Engineer: The target is a NifU family protein from Hyphomicrobiaceae: ATIKELLETRVHPAVAQDGGDITFAGFRDGIVYLHMRGACSGCPSSTATLRHGIENLLRHFCPEVEEVQAV

The starting nanobody, numbered sequentially along its chain, is: QVQLQESGGGLVQAGGSLRLSCAASGSISSVVDYDWDRQAPGKQRELVATISSTGSTIYADSVKGRFTISRDNAKNTVYLQMNSLKPEDTAVYYCNARRLSLRYGYQEYWGQGTQVTVSS

The two are predicted to dock like this:
């Protein structure tokens, strides 16, 4: 499965239920870049929790992913 | 607290079929994703199949066309129908449930595993 497919099928639905939105911004050198909007972008601690959660999810399926960053 | 219990494993002849079940108990929502993983002796654990909360499925190439993952959200149960079994399918099969949420981040739950043995 591709990173984009996982974001669309596994991440976006979960985040949307909480009022957030994420979109794929790129993948380079093991780092997945995301735009994080709505409820995802309000509080730095909530954003960090979500970013780490997405990181864990992606690494579960895609070992080439090392980290997730918001842009 | 979520608990997962696998069942349906056992000994079967090559070419046969088994249906694995994984019942989730406790407070679990319909937003979880489920996996079946397997681990054969001396090998790394590998993904077999996954089904998302919206029903999207992904299969490992080695099982595609032979195994089918499904879920019954009313019963909080995920299934793995395994057809045309081969000796190389012999492994302990593990159920996994995952939830991603804004409030709690990533939550993951594993079952204890069920042994599947396919004899030639």
């Amino acid at each position: 499965a591709t990173i984009k497919e996982l974001l669309e099928t596994r991440v976006h639905p979960a985040v949307a239920q909480d009022g957030g939105d994420i979109t794929f911004a790129g993948f380079r050198d093991g780092i997945v870049y995301l735009h994080m909007r709505g409820a995802c972008s309000g509080c730095p601690s909530s954003t960090a929790t979500l970013r780490h959660g997405i990181e864990n999810l992606l690494r579960h399926f895609c070992p080439e992913v090392e980290e997730v960053q918001a842009v | 607290q979520v608990q997962l219990q696998e069942s349906g494993g056992g000994l079967v002849q090559a070419g046969g079929s088994l249906r694995l079940s994984c019942a989730a108990s406790g407070s679990i929502s319909s937003v979880v994703d489920y996996d079946w993983d397997r681990q054969a002796p001396g090998k790394q654990r590998e993904l077999v199949a996954t089904i998302s909360s919206t029903g999207s499925t992904i299969y490992a190439d080695s099982v595609k066309g032979r195994f089918t993952i499904s879920r019954d959200n009313a019963k909080n149960t995920v299934y793995l129908q395994m057809n045309s079994l081969k000796p190389e399918d012999t492994a302990v099969y593990y159920c996994n449930a995952r939830r991603l949420s804004l409030r709690y981040g990533y939550q993951e739950y594993w079952g204890q595993g069920t042994q599947v043995t396919v004899s030639s």

Nothing here is measured; structures and outcomes alike are computed predictions.

Does T50I, in CDR2, make the binder less effective?

Analyst: Yes, it is predicted to be far less effective, so the starting design remains the current lead. Binder Thr50 rests against target Phe61. Isoleucine might seem to suit that aromatic neighbor, but the variant cannot be placed reliably, leaving the cause unclear.

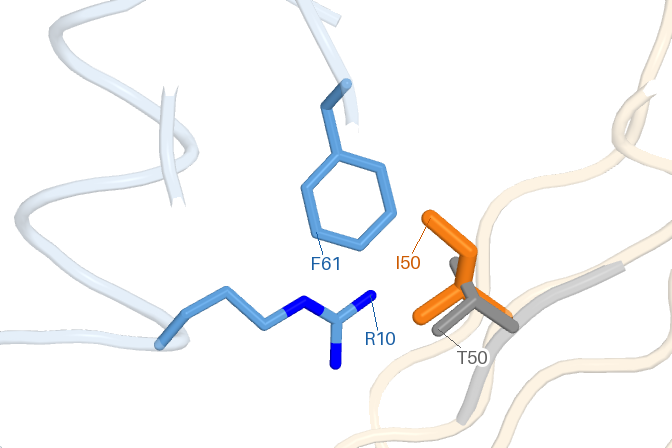
T50I overlaid on the earlier pose near target Arg10 and Phe61, with the old side chain gray, the new one orange and target residues blue. Throughout, dashed lines are the polar contacts of just the one model drawn; the text goes by what most predictions agree on, which may be fewer bonds.

Engineer: Tell me if Y104S, in CDR3, compromises binding.

Analyst: No, predicted binding is about the same, and the lead stays. Both side chains only graze target Thr49, suggesting that the ring contributes little.

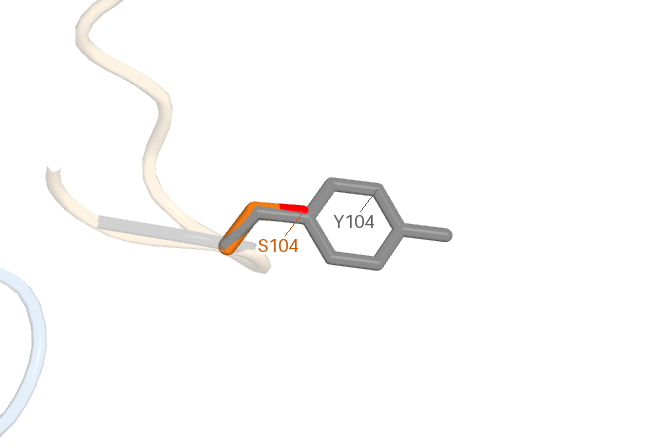
The binder's Y104S mutation in close-up.

Engineer: Do R98K and L102I, both in CDR3, improve the fit?

Analyst: Yes, modelled binding improves, and both enter the lead. Binder Arg98 lies against target Phe61, whereas lysine finds no steady partner. Ile102 keeps leucine's backbone hydrogen bond to target Asp18 and trades Leu50 for Val15 among its nonpolar neighbors. Elsewhere, binder Asp33 gains a salt bridge to target Arg10. Neither mutation can be credited alone.

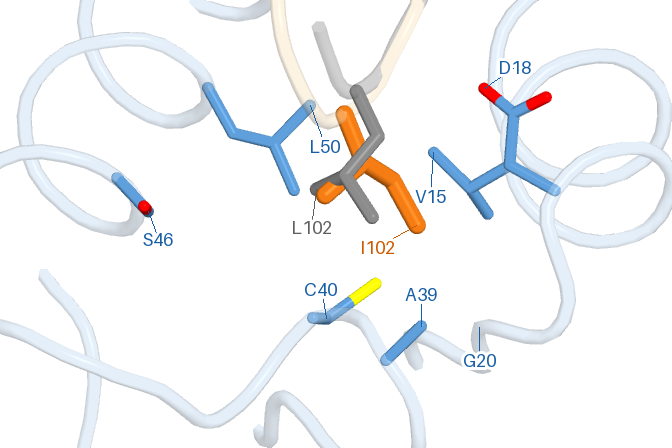
L102I among target Val15, Asp18, Ala39, Cys40 and Leu50.

Engineer: With D35E, in CDR1, does the binder still hold on as well?

Analyst: Yes, and far better in the prediction, making this the current lead. Binder Asp35 only brushes target His60 in the previous lead, while glutamate packs against it and forms a hydrogen bond. The extra methylene probably brings the same charge within comfortable reach.

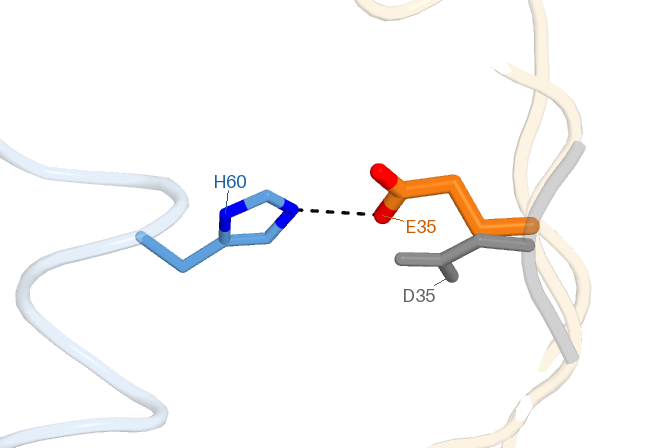
D35E beside target His60.

Engineer: Does a variant with L100T and G105N, in CDR3, bind more tightly than the current lead?

Analyst: No, it is expected to bind far less tightly, and both are dropped. Binder Leu100 fills a nonpolar patch that includes target Val11, Leu50, Ile54 and Leu57, while Gly105 skims target Thr49 and Gly53. The variant has no dependable placement. Shorter, polar threonine may suit that patch poorly, though asparagine could also disturb the loop.

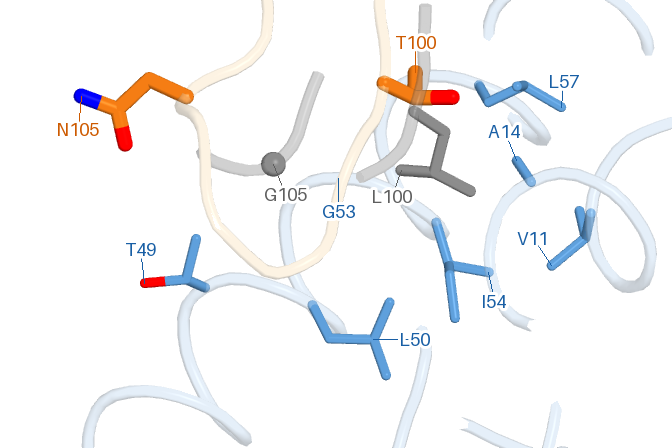
L100T and G105N near target Val11, Thr49, Leu50, Gly53, Ile54 and Leu57.

Engineer: Does Y104H render the binder less effective?

Analyst: No, it is predicted to be about equally effective, so the lead keeps Tyr104. Histidine, like tyrosine and serine, hardly reaches target Thr49, which fits a tolerant position at the interface's edge.

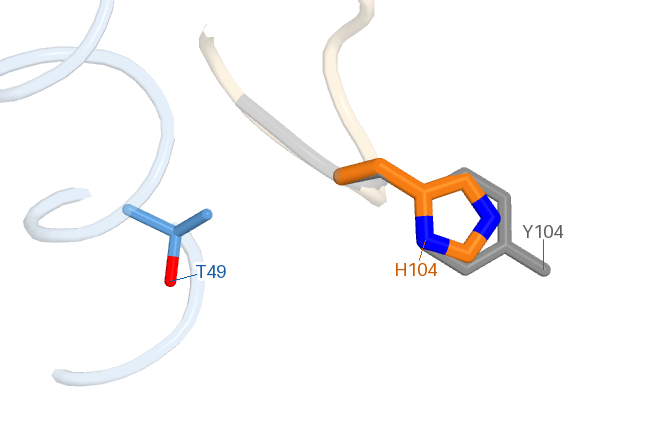
Y104H beside target Thr49.

Engineer: Tell me if V31S with D33L, in CDR1, compromises binding.

Analyst: Yes, computed binding is weaker, and neither is kept. Binder Val31 contacts target Pro13, Ala14 and Gln17; serine hydrogen-bonds to Gln17 but gives up Pro13. Leu33 still touches target Arg10 and adds Leu57, but cannot form aspartate's salt bridge. Losing that charge pair may matter, although the two mutations are not separated.

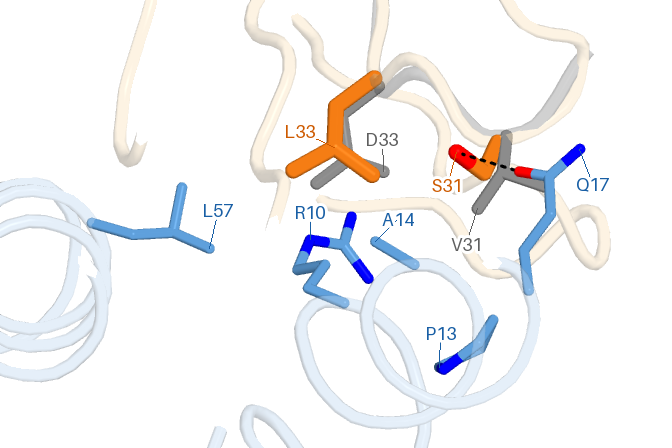
V31S and D33L with target Arg10, Pro13, Ala14, Gln17 and Leu57.

Engineer: Do D33N and I102T improve complementarity?

Analyst: No, predicted binding worsens, and the lead stands. Binder Asn33 offers target Arg10 a hydrogen bond in place of the salt bridge. Thr102 adds a hydrogen bond to target Asp18 and contact with Leu50, but loses Val15, Ala39 and Cys40. Either the missing charge or the reduced nonpolar packing could be responsible.

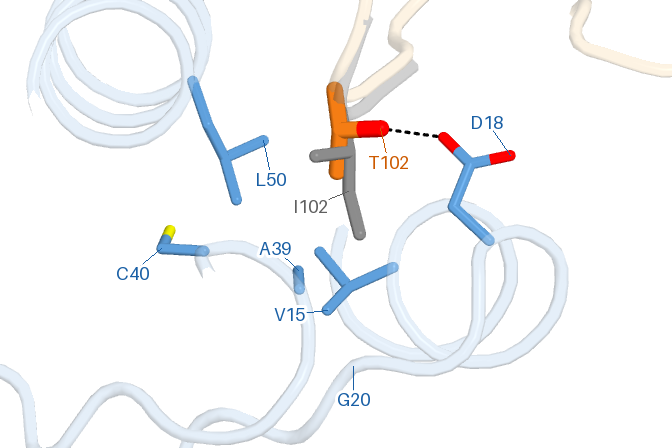
I102T among target Val15, Asp18, Ala39, Cys40 and Leu50.

Engineer: With Y106Q, in CDR3, does the binder hold on as well as before?

Analyst: Yes, it is expected to hold even better, and Gln106 joins the lead. Tyrosine lies along target Gly53, Asn56 and Leu57, which glutamine only skims. Binder Thr54 also shifts from target Pro13 to Thr9. These contacts don't explain the gain.

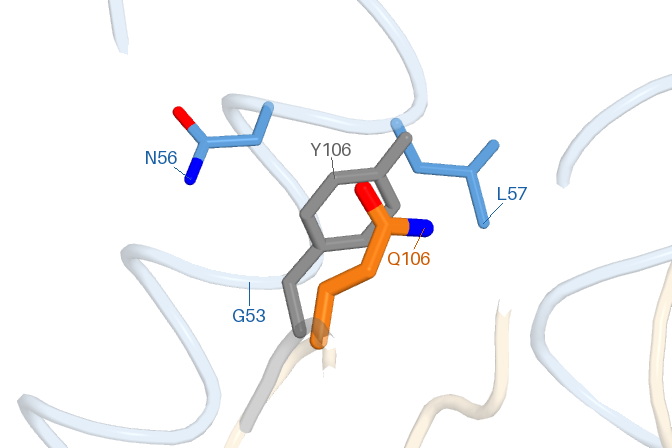
Y106Q beside target Gly53, Asn56 and Leu57.

Engineer: Does S101Y, also in CDR3, give tighter binding than the current lead?

Analyst: Yes, modelled binding is tighter, so it is carried forward. Both serine and tyrosine make only glancing contact with target Asp18 and Leu50. Neighboring binder Ile102 now packs against target Leu50, so the benefit may be indirect, through the loop's shape.

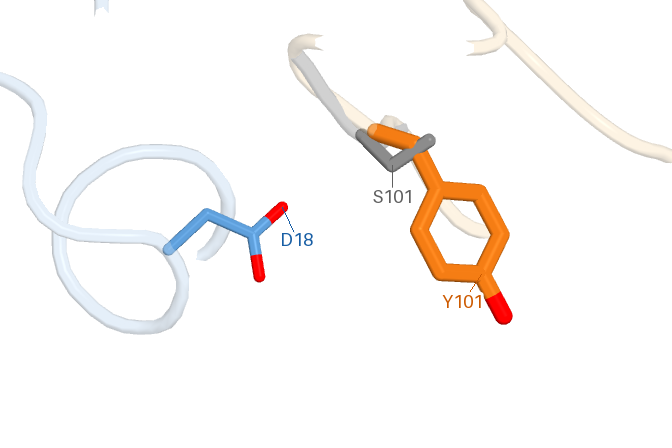
S101Y near target Asp18.

Engineer: Does E35Y make the binder less effective?

Analyst: Yes, far less effective by prediction, so the lead keeps Glu35. Tyrosine leans on target His60 and Phe61 but lacks glutamate's hydrogen bond to His60. Added aromatic contact apparently cannot replace that polar interaction.

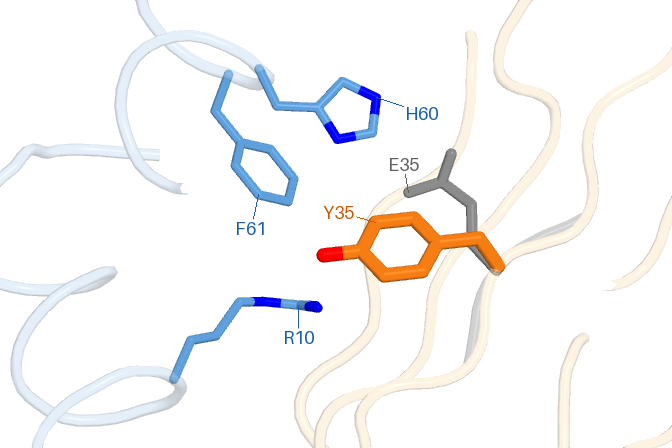
E35Y with target Arg10, His60 and Phe61.

Engineer: Tell me if S52L, in CDR2, compromises binding.

Analyst: Yes, predicted binding is severely compromised, and the mutation is discarded. Binder Ser52 sits against target Thr9 and Arg10, and the leucine variant yields no trustworthy bound arrangement. There may be too little room for a larger, nonpolar side chain.

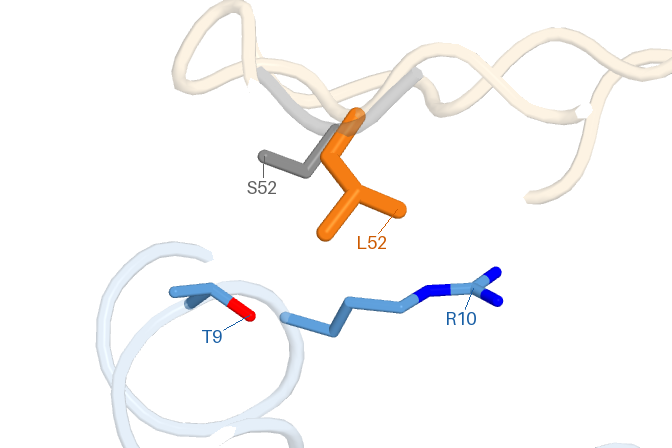
S52L beside target Thr9 and Arg10.

Engineer: Does L100V improve the fit at the interface?

Analyst: No, computed binding worsens greatly, and the lead retains Leu100. Leucine nestles against target Val11, Leu50 and Gly53, whereas valine only grazes the patch. Since valine is also nonpolar, reach and shape probably matter, which would fit the earlier result involving similarly short threonine.

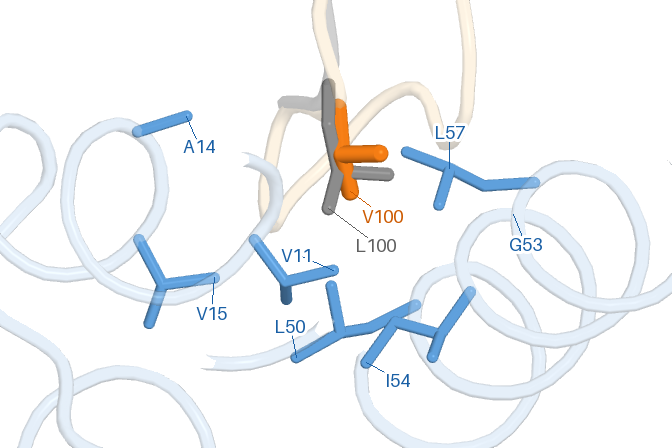
L100V among target Val11, Ala14, Leu50, Gly53, Ile54 and Leu57.

Engineer: Does a variant with E35D and G105P still hold on as well?

Analyst: No, it is predicted to hold far less well, and neither is adopted. No reliable complex emerges. Shortening binder Glu35 undoes an earlier gain and may break its bond to target His60. Proline could also strain CDR3 where glycine passes target Thr49 and Gly53.

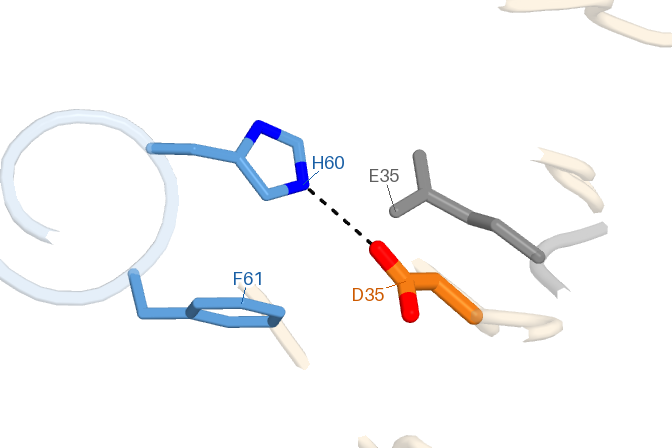
E35D near target His60 and Phe61.

Engineer: Does E35A, with S53N in CDR2, bind more tightly than the current lead?

Analyst: No, far less tightly as modelled, so the lead is unchanged. Binder Ala35 touches target Phe61 but loses His60, which bonds to binder Asp37 instead. Asn53 loses serine's faint contact with target Thr9 and Pro13. Removing glutamate is the likelier cause, though this round doesn't isolate it.

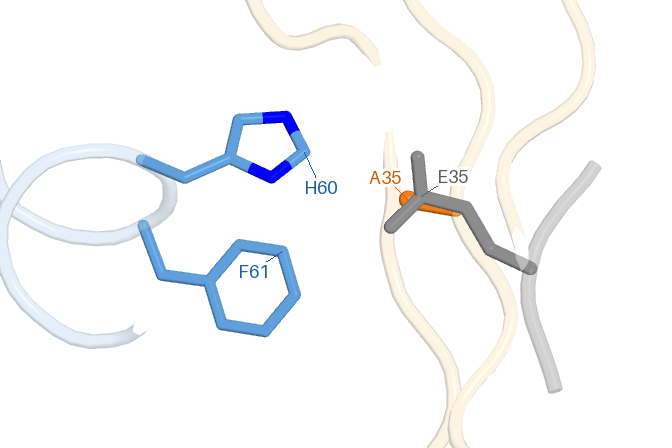
E35A near target His60 and Phe61.

Engineer: Does I102F render the binder less effective?

Analyst: Yes, it is expected to be far less effective, and Ile102 stays. Phenylalanine keeps the backbone hydrogen bond to target Asp18 and reaches Gly20, but loses Val15 and Ala39. Its broad ring probably fits this site less well than a branched aliphatic chain.

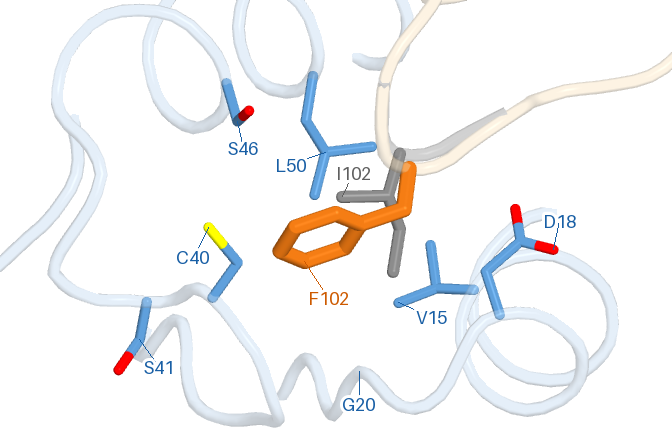
I102F among target Val15, Asp18, Gly20, Cys40 and Leu50.

Engineer: Which design comes out best?

Analyst: The one carrying D35E, R98K, S101Y, L102I and Y106Q, predicted to bind far better than the start, with a confidently modelled interface: QVQLQESGGGLVQAGGSLRLSCAASGSISSVVDYEWDRQAPGKQRELVATISSTGSTIYADSVKGRFTISRDNAKNTVYLQMNSLKPEDTAVYYCNAKRLYIRYGQQEYWGQGTQVTVSS

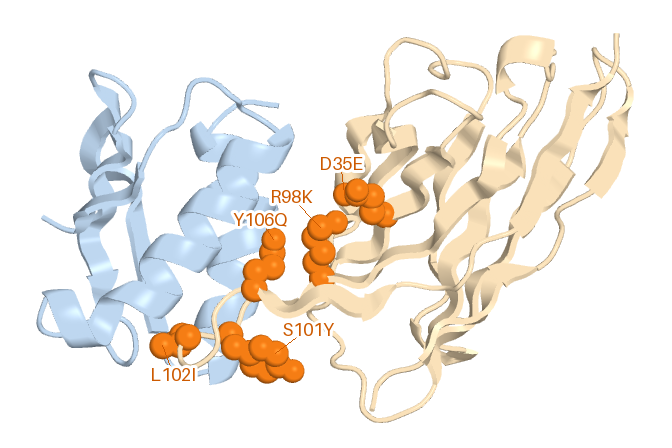
The final complex, with the target pale blue, the binder pale orange and side chains that differ from the start as orange spheres.

Engineer: What does this target want from a binder?

Analyst: The predictions favor glutamate at binder position 35, long enough to hydrogen-bond to target His60. They favor two aliphatic anchors in CDR3: Leu100 against target Val11, Leu50 and Gly53, and Ile102 against target Val15, Ala39, Cys40 and Leu50, its backbone bonded to Asp18. Salt bridges join binder Asp33 to target Arg10 and binder Arg99 to target Asp18, though Asp33 changes only in paired mutations and Arg99 is never varied.

On the binder's periphery, Tyr101 and Gln106 are favored, and position 104 tolerates serine or histidine. The predictions argue against replacing Glu35, shortening Leu100, putting phenylalanine at 102, or exchanging small, polar Thr50 and Ser52 for larger nonpolar residues.